# Tuning an antibody Fv against a ginger leucine-rich repeat protein

The target is leucine-rich repeat-containing protein 74B-like from ginger, Zingiber officinale, and the sequence used may cover just one domain. Its site consists mostly of loops, joining an N-terminal stretch of basic and hydrophobic residues to a glycine-rich turn that leads into a helix.

Target sequence: MLRLWKFPMQRLSDILKVNGCIQELQLNSSGIGDEGARVIADMLKENQTLRVLELNNNMIEYSGFASLAGALVENKAIRSIHLKLIRLTHT

Starting Fv: VH: EVQLVESGGGLVQPGKSLKLSCEASGFTYNNQEAHWVRQAPGRGLESVAYISNDGSTTKYADAVKGRFTVSRDNAKNLLFLQMNILKSEDTAMYYCARYSDYKYYWGQGTMVTVSS VL: DIQMTQSPSSLPASLGDRVTINCQASQDTSNYLNWYQQKPGKAPKLLIYYGDYLADGVPSRFSGSGSGRDSSFTISSLESEDIGSYYCQQDTPDSTTFGPGTKLEIK

Predicted structure:
């Protein structure tokens, strides 16, 4: 499990595109908005090892949610995503 | 365009209270972490207060603990700083700032002068 | 809280010079260290975050480096619009603290 504070999302995305060891990632309360969510979504289209992603208590709105939802259509690995007041489960 | 506008500054006597406001406009937003930062004339920047995006966590500089209270109304996009028991060393320009996606949005500041 | 120092406190420099400002924290900031520019009468502007990442729209002549407690900020070739004060800031989950600032002046 990996927990981060305001870590550069592009750097995290680059790491996770090639890293096969990290299965759980906590980015709760990290000030992530729609731009950061888009970067995460792009990573999720390529990463097939991450199982659990927590994004609770961030600033993600409509366009960021749309980006994440689009990525989950393509991603086969994610089992659960935790967002604010709702939980998204992807199988 | 995104703007932050501070208000509520002015001249007050030591020992009195003042409430600052910061209104966000020009962006679709709520739930951004927010900061109050002050700068005394000719001096450097000093963090005064922090409030988390949902308001559940607040932090204060030692110099203002017990005297200042930060709060927010996310439905109205407002940030507040209640300043009690004001001292001459509280004289400064007070800025509000908000953080999202590695961007800080700053207001223009509101001047608070504490003098007899 | 974390104590921050900066050196030098005042830095006269000529146009085109390479300028370096140093910042030291009393504790390891884990690269959660930012650099701000402030022009007279204006709000601060974020230039560098997480030690060495450029903020959006910031010219590539600005850079940051360092690790642990020691960080530096560099302008590769000073331009006239770079006059102002520069602040480091630690921004960790526990606290946020600015350095005392460096005033950059054109000779």
């Amino acid at each position: 499990m990996l927990r981060l504070w305001k870590f550069p999302m592009q750097r995290l995305s680059d790491i996770l595109k090639v890293n096969g060891c990290i299965q759980e990632l906590q980015l709760n309360s990290s000030g992530i908005g729609d731009e950061g969510a888009r970067v995460i979504a792009d990573m999720l289209k390529e990463n097939q090892t991450l199982r659990v992603l927590e994004l609770n208590n961030n600033m993600i709105e409509y366009s960021g949610f749309a980006s994440l939802a689009g990525a989950l259509v393509e991603n086969k690995a994610i089992r659960s995503i935790h967002l604010k007041l709702i939980r998204l489960t992807h199988t | 365009e995104v703007q932050l506008v501070e208000s509520g500054g002015g001249l007050v006597q030591p020992g009195k209270s003042l409430k600052l406001s910061c209104e966000a406009s020009g962006f679709t937003y709520n739930n951004q972490e927010a900061h109050w930062v002050r700068q005394a004339p000719g001096r450097g920047l000093e963090s005064v207060a922090y409030i988390s995006n949902d308001g559940s966590t607040t932090k204060y500089a030692d110099a203002v603990k017990g005297r200042f209270t930060v709060s927010r109304d996310n439905a109205k996009n407002l940030l507040f700083l209640q300043m009690n028991i004001l001292k001459s060393e509280d004289t400064a320009m007070y800025y509000c700032a908000r953080y999202s996606d590695y961007k800080y949005y700053w207001g223009q500041g509101t001047m608070v002068t504490v003098s007899s | 809280d974390i104590q921050m120092t900066q050196s030098p406190s005042s830095l006269p420099a000529s146009l085109g010079d390479r300028v370096t400002i140093n910042c030291q924290a009393s504790q390891d900031t884990s690269n959660y260290l930012n650099w701000y520019q402030q022009k007279p009468g204006k709000a601060p502007k974020l230039l560098i975050y997480y030690g060495d990442y450029l903020a959006d729209g910031v010219p590539s002549r600005f850079s940051g480096s360092g690790s642990g407690r020691d960080s530096s900020f560099t302008i590769s070739s000073l331009e006239s619009e770079d006059i102002g004060s520069y602040y480091c800031q630690q921004d960790t989950p526990d606290s946020t603290t600015f350095g005392p600032g460096t005033k950059l002046e054109i000779k």

Antibody residues are marked HC (heavy chain) or LC (light chain) and numbered sequentially along each chain. Unmarked residues belong to the target. Every structure and every gain, loss or tie described here is computed, not measured.

Initially, HC Glu33 and LC Asp91 form salt bridges with Lys6, several tyrosines pack along Trp5 to Pro8, and HC Asp101 hydrogen-bonds to the backbone around Gly31 to Gly36. Each mutant is built on the running best and compared with it.

## Mutant 1

HC p.Asn30Phe/p.Tyr102Gln with LC p.Asp56Asn is expected to enhance affinity. In CDR-L2, LC Asn56 removes a negative charge near Glu35, plausibly easing repulsion. In CDR-H3, HC Tyr102 packs along Lys6 to Met9 and bonds to their backbone, whereas glutamine only grazes that stretch. HC Phe30, in CDR-H1, gives up a faint touch on Glu61. These lost contacts do not explain a gain, and no change is tested alone. All three carry forward as the running best.

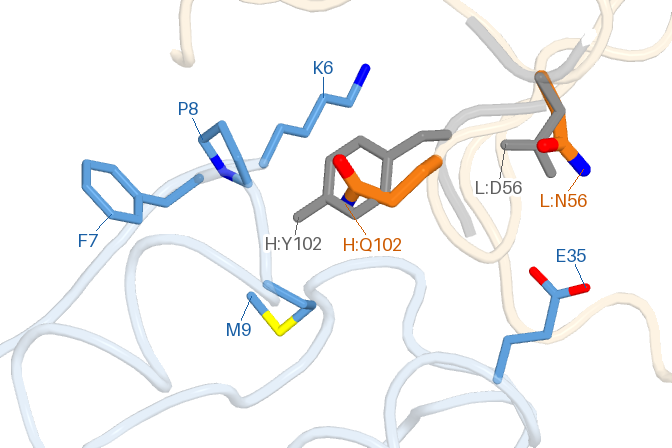
HC p.Tyr102Gln and LC p.Asp56Asn beside Lys6 to Met9 and Glu35, with old side chains gray, new ones orange and target residues blue. Dashes in these pictures mark polar contacts in a single prediction; the text follows the consensus of the predictions, so the two can differ.

## Mutant 2

HC p.Tyr29Ser/p.Phe30Lys is predicted to leave affinity about the same. In CDR-H1, HC Tyr29 rests on Met59 and Arg87, while the small serine only brushes Met59. HC Lys30 just reaches Glu61. The pose shifts, and a new hydrogen bond from HC Asn53 to the Asn58 backbone may offset bonds lost to Asp34 and Lys6. Neither change is kept.

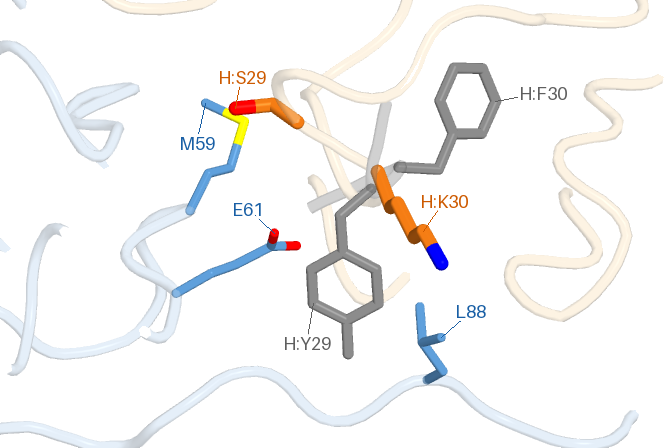
HC p.Tyr29Ser/p.Phe30Lys near Met59, Glu61 and Leu88, with the old binder laid onto the new pose.

## Mutant 3

HC p.Tyr29Phe with LC p.Tyr50Thr is predicted to bind worse. HC Phe29 loses the packing on Met59 and Arg87. In CDR-L2, LC Thr50 still meets Pro8 but no longer covers Phe7, and neighboring LC Tyr49 loses Pro8. Since mutant 2 tolerates removal of HC Tyr29, the light-chain change is the likelier cause. Mutant 1 remains the running best.

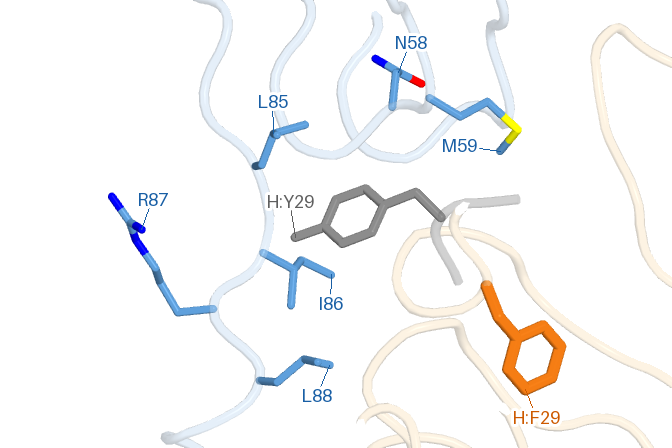
HC p.Tyr29Phe with Asn58, Met59 and Leu85 to Leu88.

## Mutant 4

For HC p.Asn31Leu/p.Glu33Ile/p.Gln102Val, predicted binding is far worse. No reliable pose emerges, so only the earlier contacts offer clues. In CDR-H1, HC Asn31 bonds to the Asn58 backbone and packs on Ile86, while HC Glu33 pairs with Lys6. HC Gln102 lightly touches Phe7 to Met9. Isoleucine cannot make a salt bridge, which may be costly, but the effects are inseparable. The set is discarded.

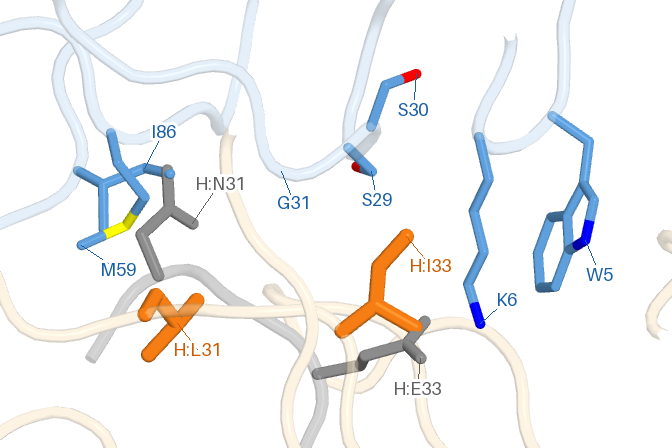
HC p.Asn31Leu/p.Glu33Ile with Trp5, Lys6, Ser29 to Gly31, Met59 and Ile86.

## Mutant 5

HC p.Ser100Gly with LC p.Tyr50Leu is expected to reduce affinity, and its placement is uncertain. HC Ser100 only skims Gly31 and Met59, but glycine could loosen CDR-H3. Leucine keeps LC position 50 hydrophobic yet lacks the flat ring that lies against Phe7 and Pro8. Both changes are dropped.

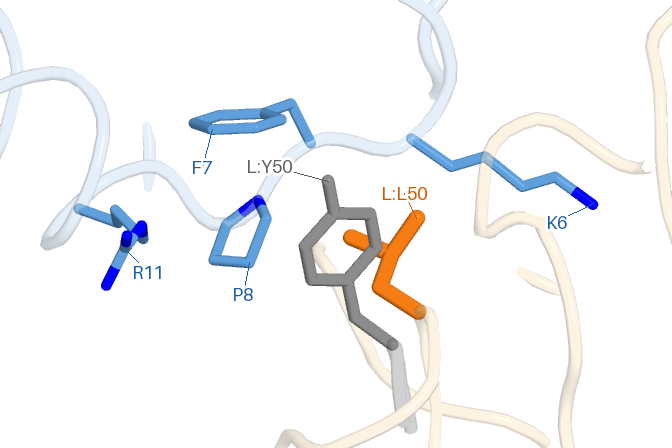
LC p.Tyr50Leu beside Lys6, Phe7, Pro8 and Arg11.

## Mutant 6

HC p.Asp101Ser with LC p.Tyr32Ile/p.Tyr50Lys is predicted to bind much worse, with no dependable pose. In the running best, HC Asp101 bonds to the backbone of Gly31 and Gly33 to Gly36. Although close to acidic Glu35, its carboxylate suits the exposed amides at the start of a helix, and serine probably matches them less well. The light-chain changes also remove the rings covering Trp5 to Pro8. None is retained.

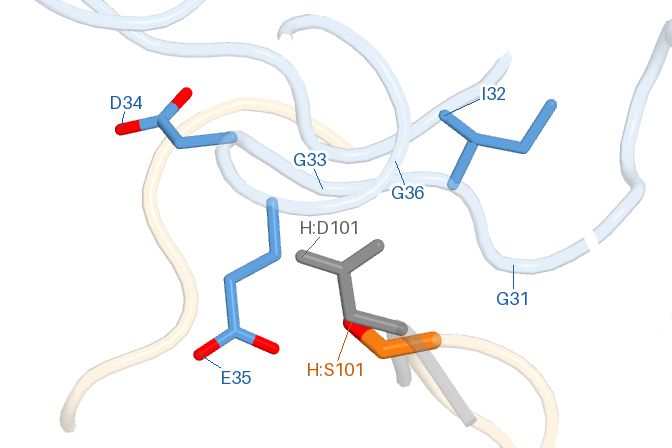
HC p.Asp101Ser beside Gly31 to Gly36, with the mutant laid onto the earlier pose.

## Mutant 7

A large loss of affinity is expected from HC p.Tyr104Arg with LC p.Tyr53Glu/p.Asp91Ser. The complex cannot be modelled with confidence. Beforehand, Lys6 hydrogen-bonds to HC Tyr104 and pairs with LC Asp91 of CDR-L3, so the mutant removes a countercharge and adds a potentially repulsive arginine. LC Glu53 replaces a ring lying on Pro8 and Arg11. The running best stands.

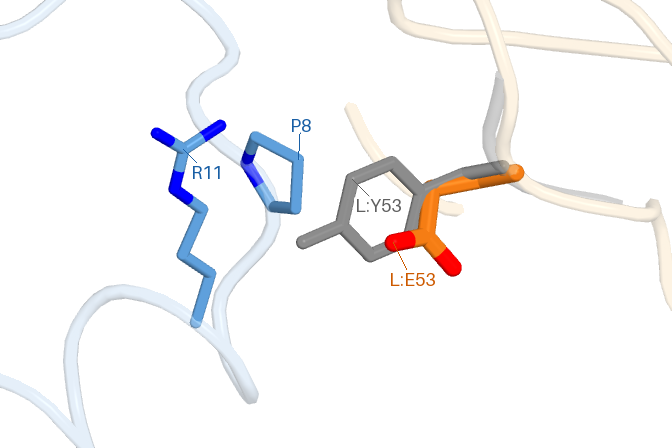
LC p.Tyr53Glu near Pro8 and Arg11, with the mutant laid onto the earlier pose.

## Mutant 8

HC p.Phe30Asn/p.Gln102Tyr with LC p.Ser30Lys is predicted to bind worse. Both heavy-chain positions revert to their starting residues. HC Tyr102 again packs on Lys6 to Pro8 and bonds to the Phe7 backbone, and HC Asn30 brushes Thr89. LC position 30 has no stable contact either way. The contacts do not account for the loss, a reminder that a larger footprint need not be better. The mutant is set aside.

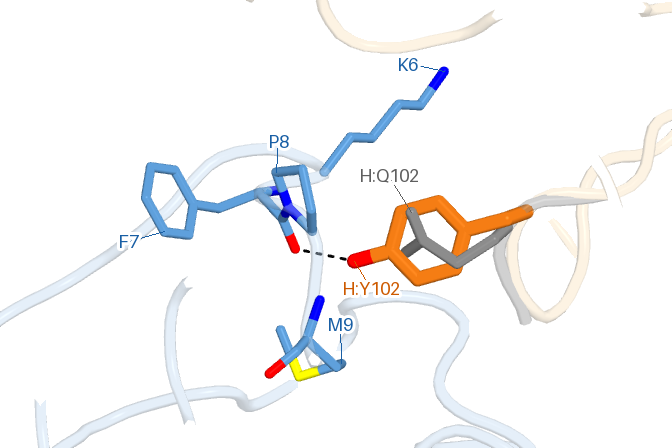
HC p.Gln102Tyr beside Lys6 to Met9.

## Mutant 9

HC p.His35Asp/p.Lys59Glu with LC p.Tyr53Val is predicted to bind better. Both heavy-chain positions previously lack stable contacts. Now HC Asp35, in CDR-H1, forms a salt bridge with Arg3, and HC Glu59, in CDR-H2, packs on Leu2. LC Val53 keeps Pro8 but releases Arg11.

The pose shifts, bringing HC Glu33 against Arg3 and Leu4, while hydrogen bonds from HC Asn53 and HC Tyr104 disappear. A more acidic surface plausibly suits the target's basic N-terminus, although the credit is shared. This becomes the running best.

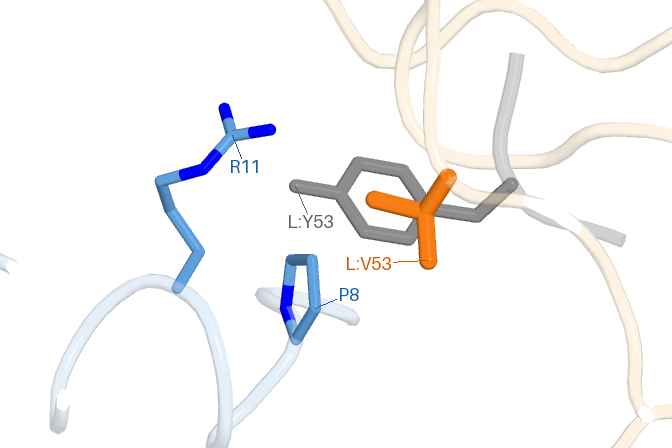
LC p.Tyr53Val beside Pro8 and Arg11.

## Mutant 10

HC p.Phe30Ile/p.Thr57Asn with LC p.Asn56Glu is expected to be roughly neutral. HC Ile30 finds Thr89 and His90, HC Asn57 preserves the CDR-H2 packing on Leu2, and LC Glu56, like the asparagine, has no lasting partner. HC Tyr29 also gains contacts with Gly33 and Asp34, without a net predicted benefit. Mutant 9 stays in place.

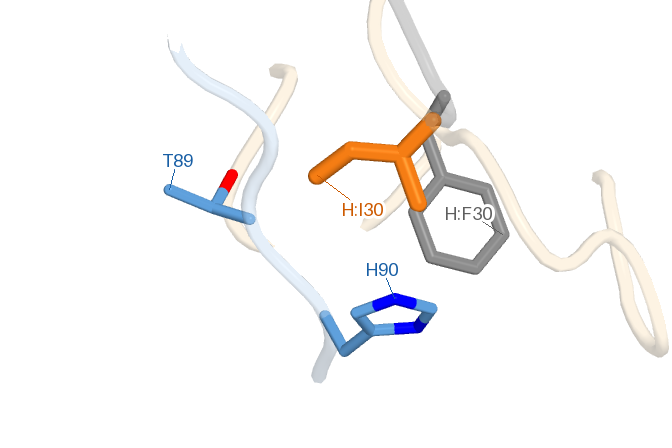
HC p.Phe30Ile beside Thr89 and His90.

## Mutant 11

HC p.Asn31Leu/p.Asn53Ser is expected to enhance affinity. Neither asparagine holds a steady contact in the running best. HC Leu31 makes none either, and HC Ser53, in CDR-H2, only grazes Ile86 and Leu88. The effect may be indirect: HC Phe30 now packs on Leu88 and HC Gln32 settles against Gly31 with a hydrogen bond, though HC Glu33 loses packing on Arg3. HC Leu31 also appears in mutant 4, so a change must be judged in context. Both changes join the running best.

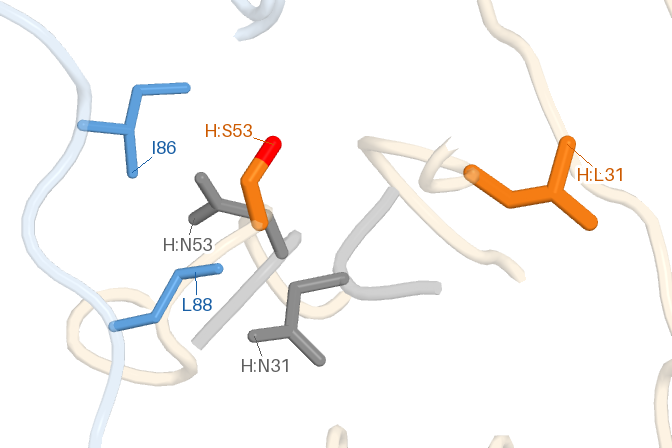
HC p.Asn31Leu/p.Asn53Ser with Ile86 and Leu88.

## Mutant 12

HC p.Tyr50Phe with LC p.Thr92Asn/p.Ser95Tyr is predicted to bind far worse. HC Tyr50, in CDR-H2, packs on Arg3, which the two CDR-L3 residues lightly touch. None of the replacements keeps a steady contact. The pose moves, and HC Gln32 loses Gly31 and Met59 while new contacts form elsewhere. Losing a hydroxyl and adding bulk may disturb the space around Arg3. The changes are rejected.

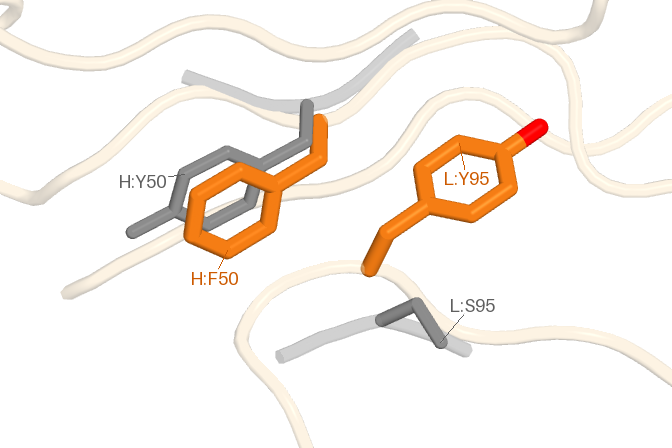
HC p.Tyr50Phe and LC p.Ser95Tyr, with the old binder laid onto the new pose and no target residue near enough to draw.

## Mutant 13

HC p.Tyr99His/p.Tyr104Arg with LC p.Ser95Arg is expected to reduce affinity sharply, and yields no trustworthy pose. In CDR-H3, HC Tyr99 normally lies against Leu4 and Lys6, and HC Tyr104 against Lys6. LC Ser95 borders Arg3. The new arginines probably clash in charge with these basic residues, and histidine offers less packing surface. Nothing carries forward.

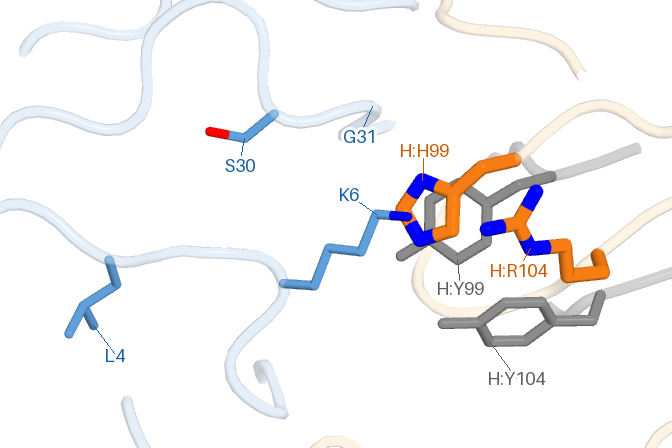
HC p.Tyr99His/p.Tyr104Arg with Leu4, Lys6, Ser30 and Gly31.

## Mutant 14

With HC p.Phe30Asn/p.Gln32Asn/p.Gln102Tyr, predicted affinity falls steeply and the pose is unresolved. In the running best, HC Phe30 covers Met59 and Leu88, HC Gln32 engages Gly31 and Met59, and HC Gln102 packs on Pro8 and Met9 with a bond to the latter's backbone. The asparagines may be too small to maintain the CDR-H1 contacts. The paired reversions again accompany a loss, as in mutant 8, and the set is dropped.

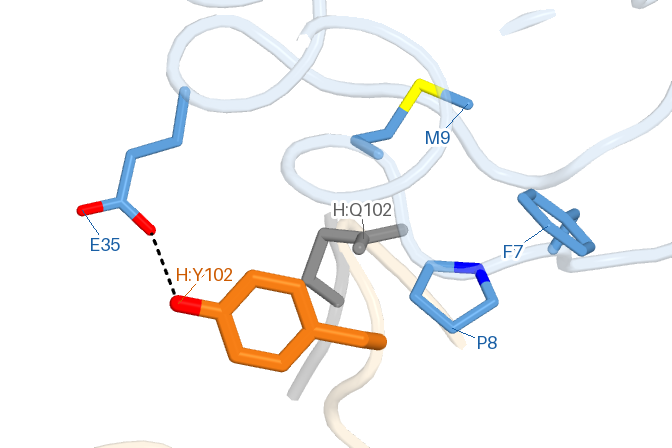
HC p.Gln102Tyr with Phe7 to Met9 and Glu35.

## Mutant 15

HC p.Asp35Glu with LC p.Tyr50Met/p.Asp52Lys is predicted to bind much worse. The longer HC Glu35 pairs with both Arg3 and Lys6. However, LC Met50 leaves Phe7 and Pro8 for Gln10 and Arg11, and the charge reversal at LC position 52 removes a salt bridge with Arg11. The pose shifts, costing the CDR-H1 contacts with Leu88 and Gly31. These losses appear to outweigh the added ion pair, and the running best holds.

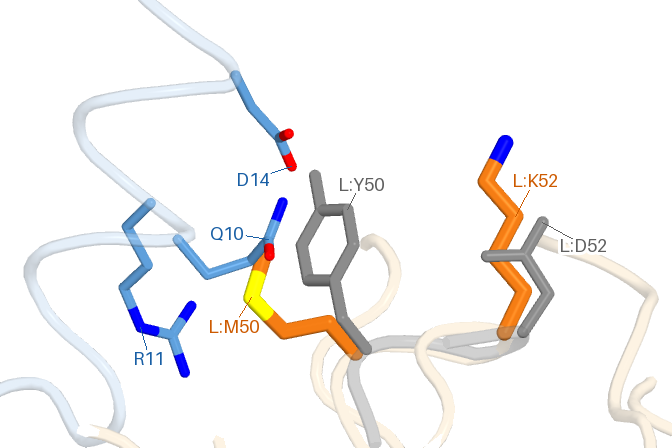
LC p.Tyr50Met/p.Asp52Lys near Gln10, Arg11 and Asp14, with the old binder laid onto the new pose.

## Mutant 16

HC p.Tyr104Asp with LC p.Tyr49Glu/p.Pro93Ser is expected to reduce affinity greatly, leaving no credible pose. The changes remove packing on Lys6 by HC Tyr104, on Pro8 by framework residue LC Tyr49, and on Trp5 by LC Pro93. That proline may also shape CDR-L3 for its backbone bond to Arg3. Extra negative charge seems a poor substitute for these rings, and the mutant is discarded.

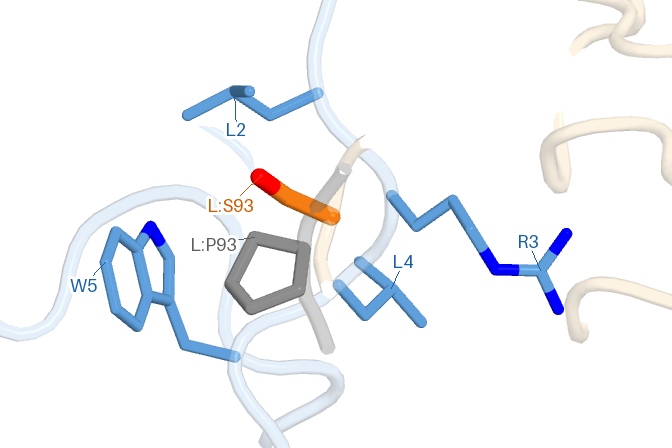
LC p.Pro93Ser beside Leu2 to Trp5, with the mutant laid onto the earlier pose.

## Mutant 17

Far weaker binding is predicted for HC p.Asp101Pro/p.Tyr104Trp with LC p.Pro93Gly. Its position on the target is uncertain. Proline has neither the carboxylate nor the backbone NH that HC Asp101 can offer the glycine-rich turn. Tryptophan may crowd Lys6, and glycine leaves no side chain to meet Trp5. None of the changes is adopted.

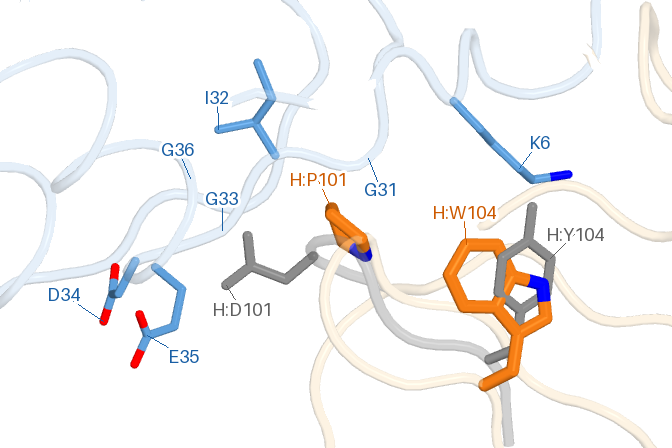
HC p.Asp101Pro/p.Tyr104Trp with Lys6 and Gly31 to Gly36, the mutant laid onto the earlier pose.

## Mutant 18

HC p.Gln102Lys with LC p.Tyr50Val is predicted to bind far worse, again without a reliable pose. Lysine replaces the neutral amide that bonds to the Met9 backbone, putting charge near a hydrophobic stretch. Valine probably cannot cover Phe7 and Pro8 as the tyrosine ring does. Neither change is kept.

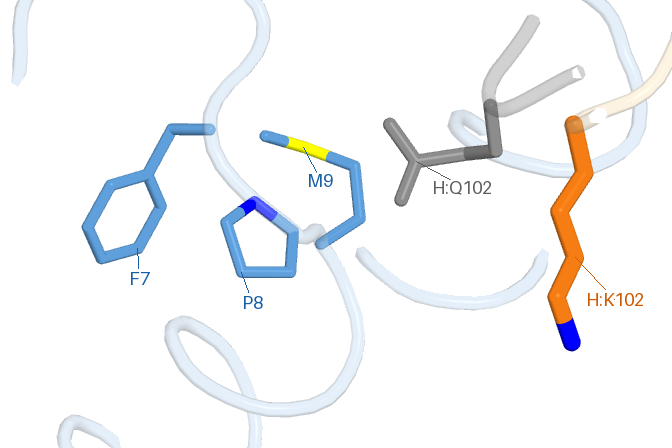
HC p.Gln102Lys beside Phe7 to Met9, with the mutant laid onto the earlier pose.

## The resulting design

Mutant 11 is the overall best and is predicted to bind far better than the start, with moderate confidence in its interface. It carries HC p.Asn30Phe/p.Asn31Leu/p.His35Asp/p.Asn53Ser/p.Lys59Glu/p.Tyr102Gln and LC p.Tyr53Val/p.Asp56Asn.

Final Fv: VH: EVQLVESGGGLVQPGKSLKLSCEASGFTYFLQEADWVRQAPGRGLESVAYISSDGSTTEYADAVKGRFTVSRDNAKNLLFLQMNILKSEDTAMYYCARYSDQKYYWGQGTMVTVSS VL: DIQMTQSPSSLPASLGDRVTINCQASQDTSNYLNWYQQKPGKAPKLLIYYGDVLANGVPSRFSGSGSGRDSSFTISSLESEDIGSYYCQQDTPDSTTFGPGTKLEIK

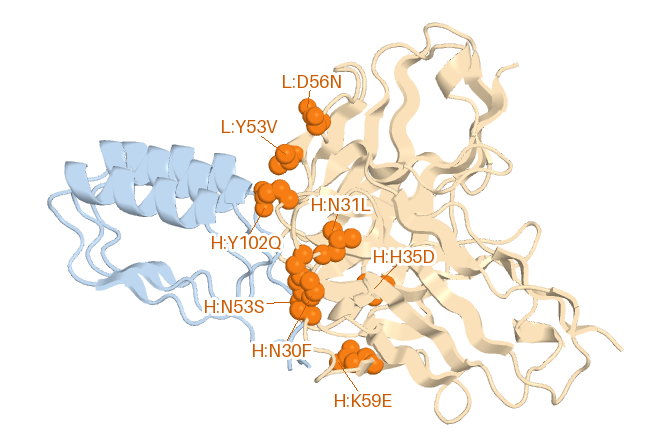
The whole final complex, with the target pale blue, the binder pale orange and side chains that differ from the start as orange spheres.

## What this target wants

Because every mutant combines changes, preferences at single positions are inferences. The predictions favor acidic partners for the target's basic residues: HC Glu33, HC Asp35 and LC Asp91 around Arg3 and Lys6, and LC Asp52 opposite Arg11. They also favor HC Asp101 against the backbone of the Gly31 to Gly36 turn.

Around these polar contacts, the models favor rings: HC Tyr50 on Arg3, HC Tyr99 and HC Tyr104 on Lys6, LC Tyr32 and LC Pro93 on Trp5, and LC Tyr49 and LC Tyr50 on Pro8. Every mutant replacing LC Tyr50 or HC Tyr104 is predicted to bind worse. Glutamines fit at HC positions 32 and 102, and a hydrophobic residue at HC position 30 can cover Met59 and Leu88. HC position 57 and LC positions 53 and 56 appear more tolerant.

The predictions argue against placing positive charge near Arg3, Lys6 or Arg11, trading the central tyrosines for aliphatic or charged side chains, and replacing HC Asp101 or LC Pro93.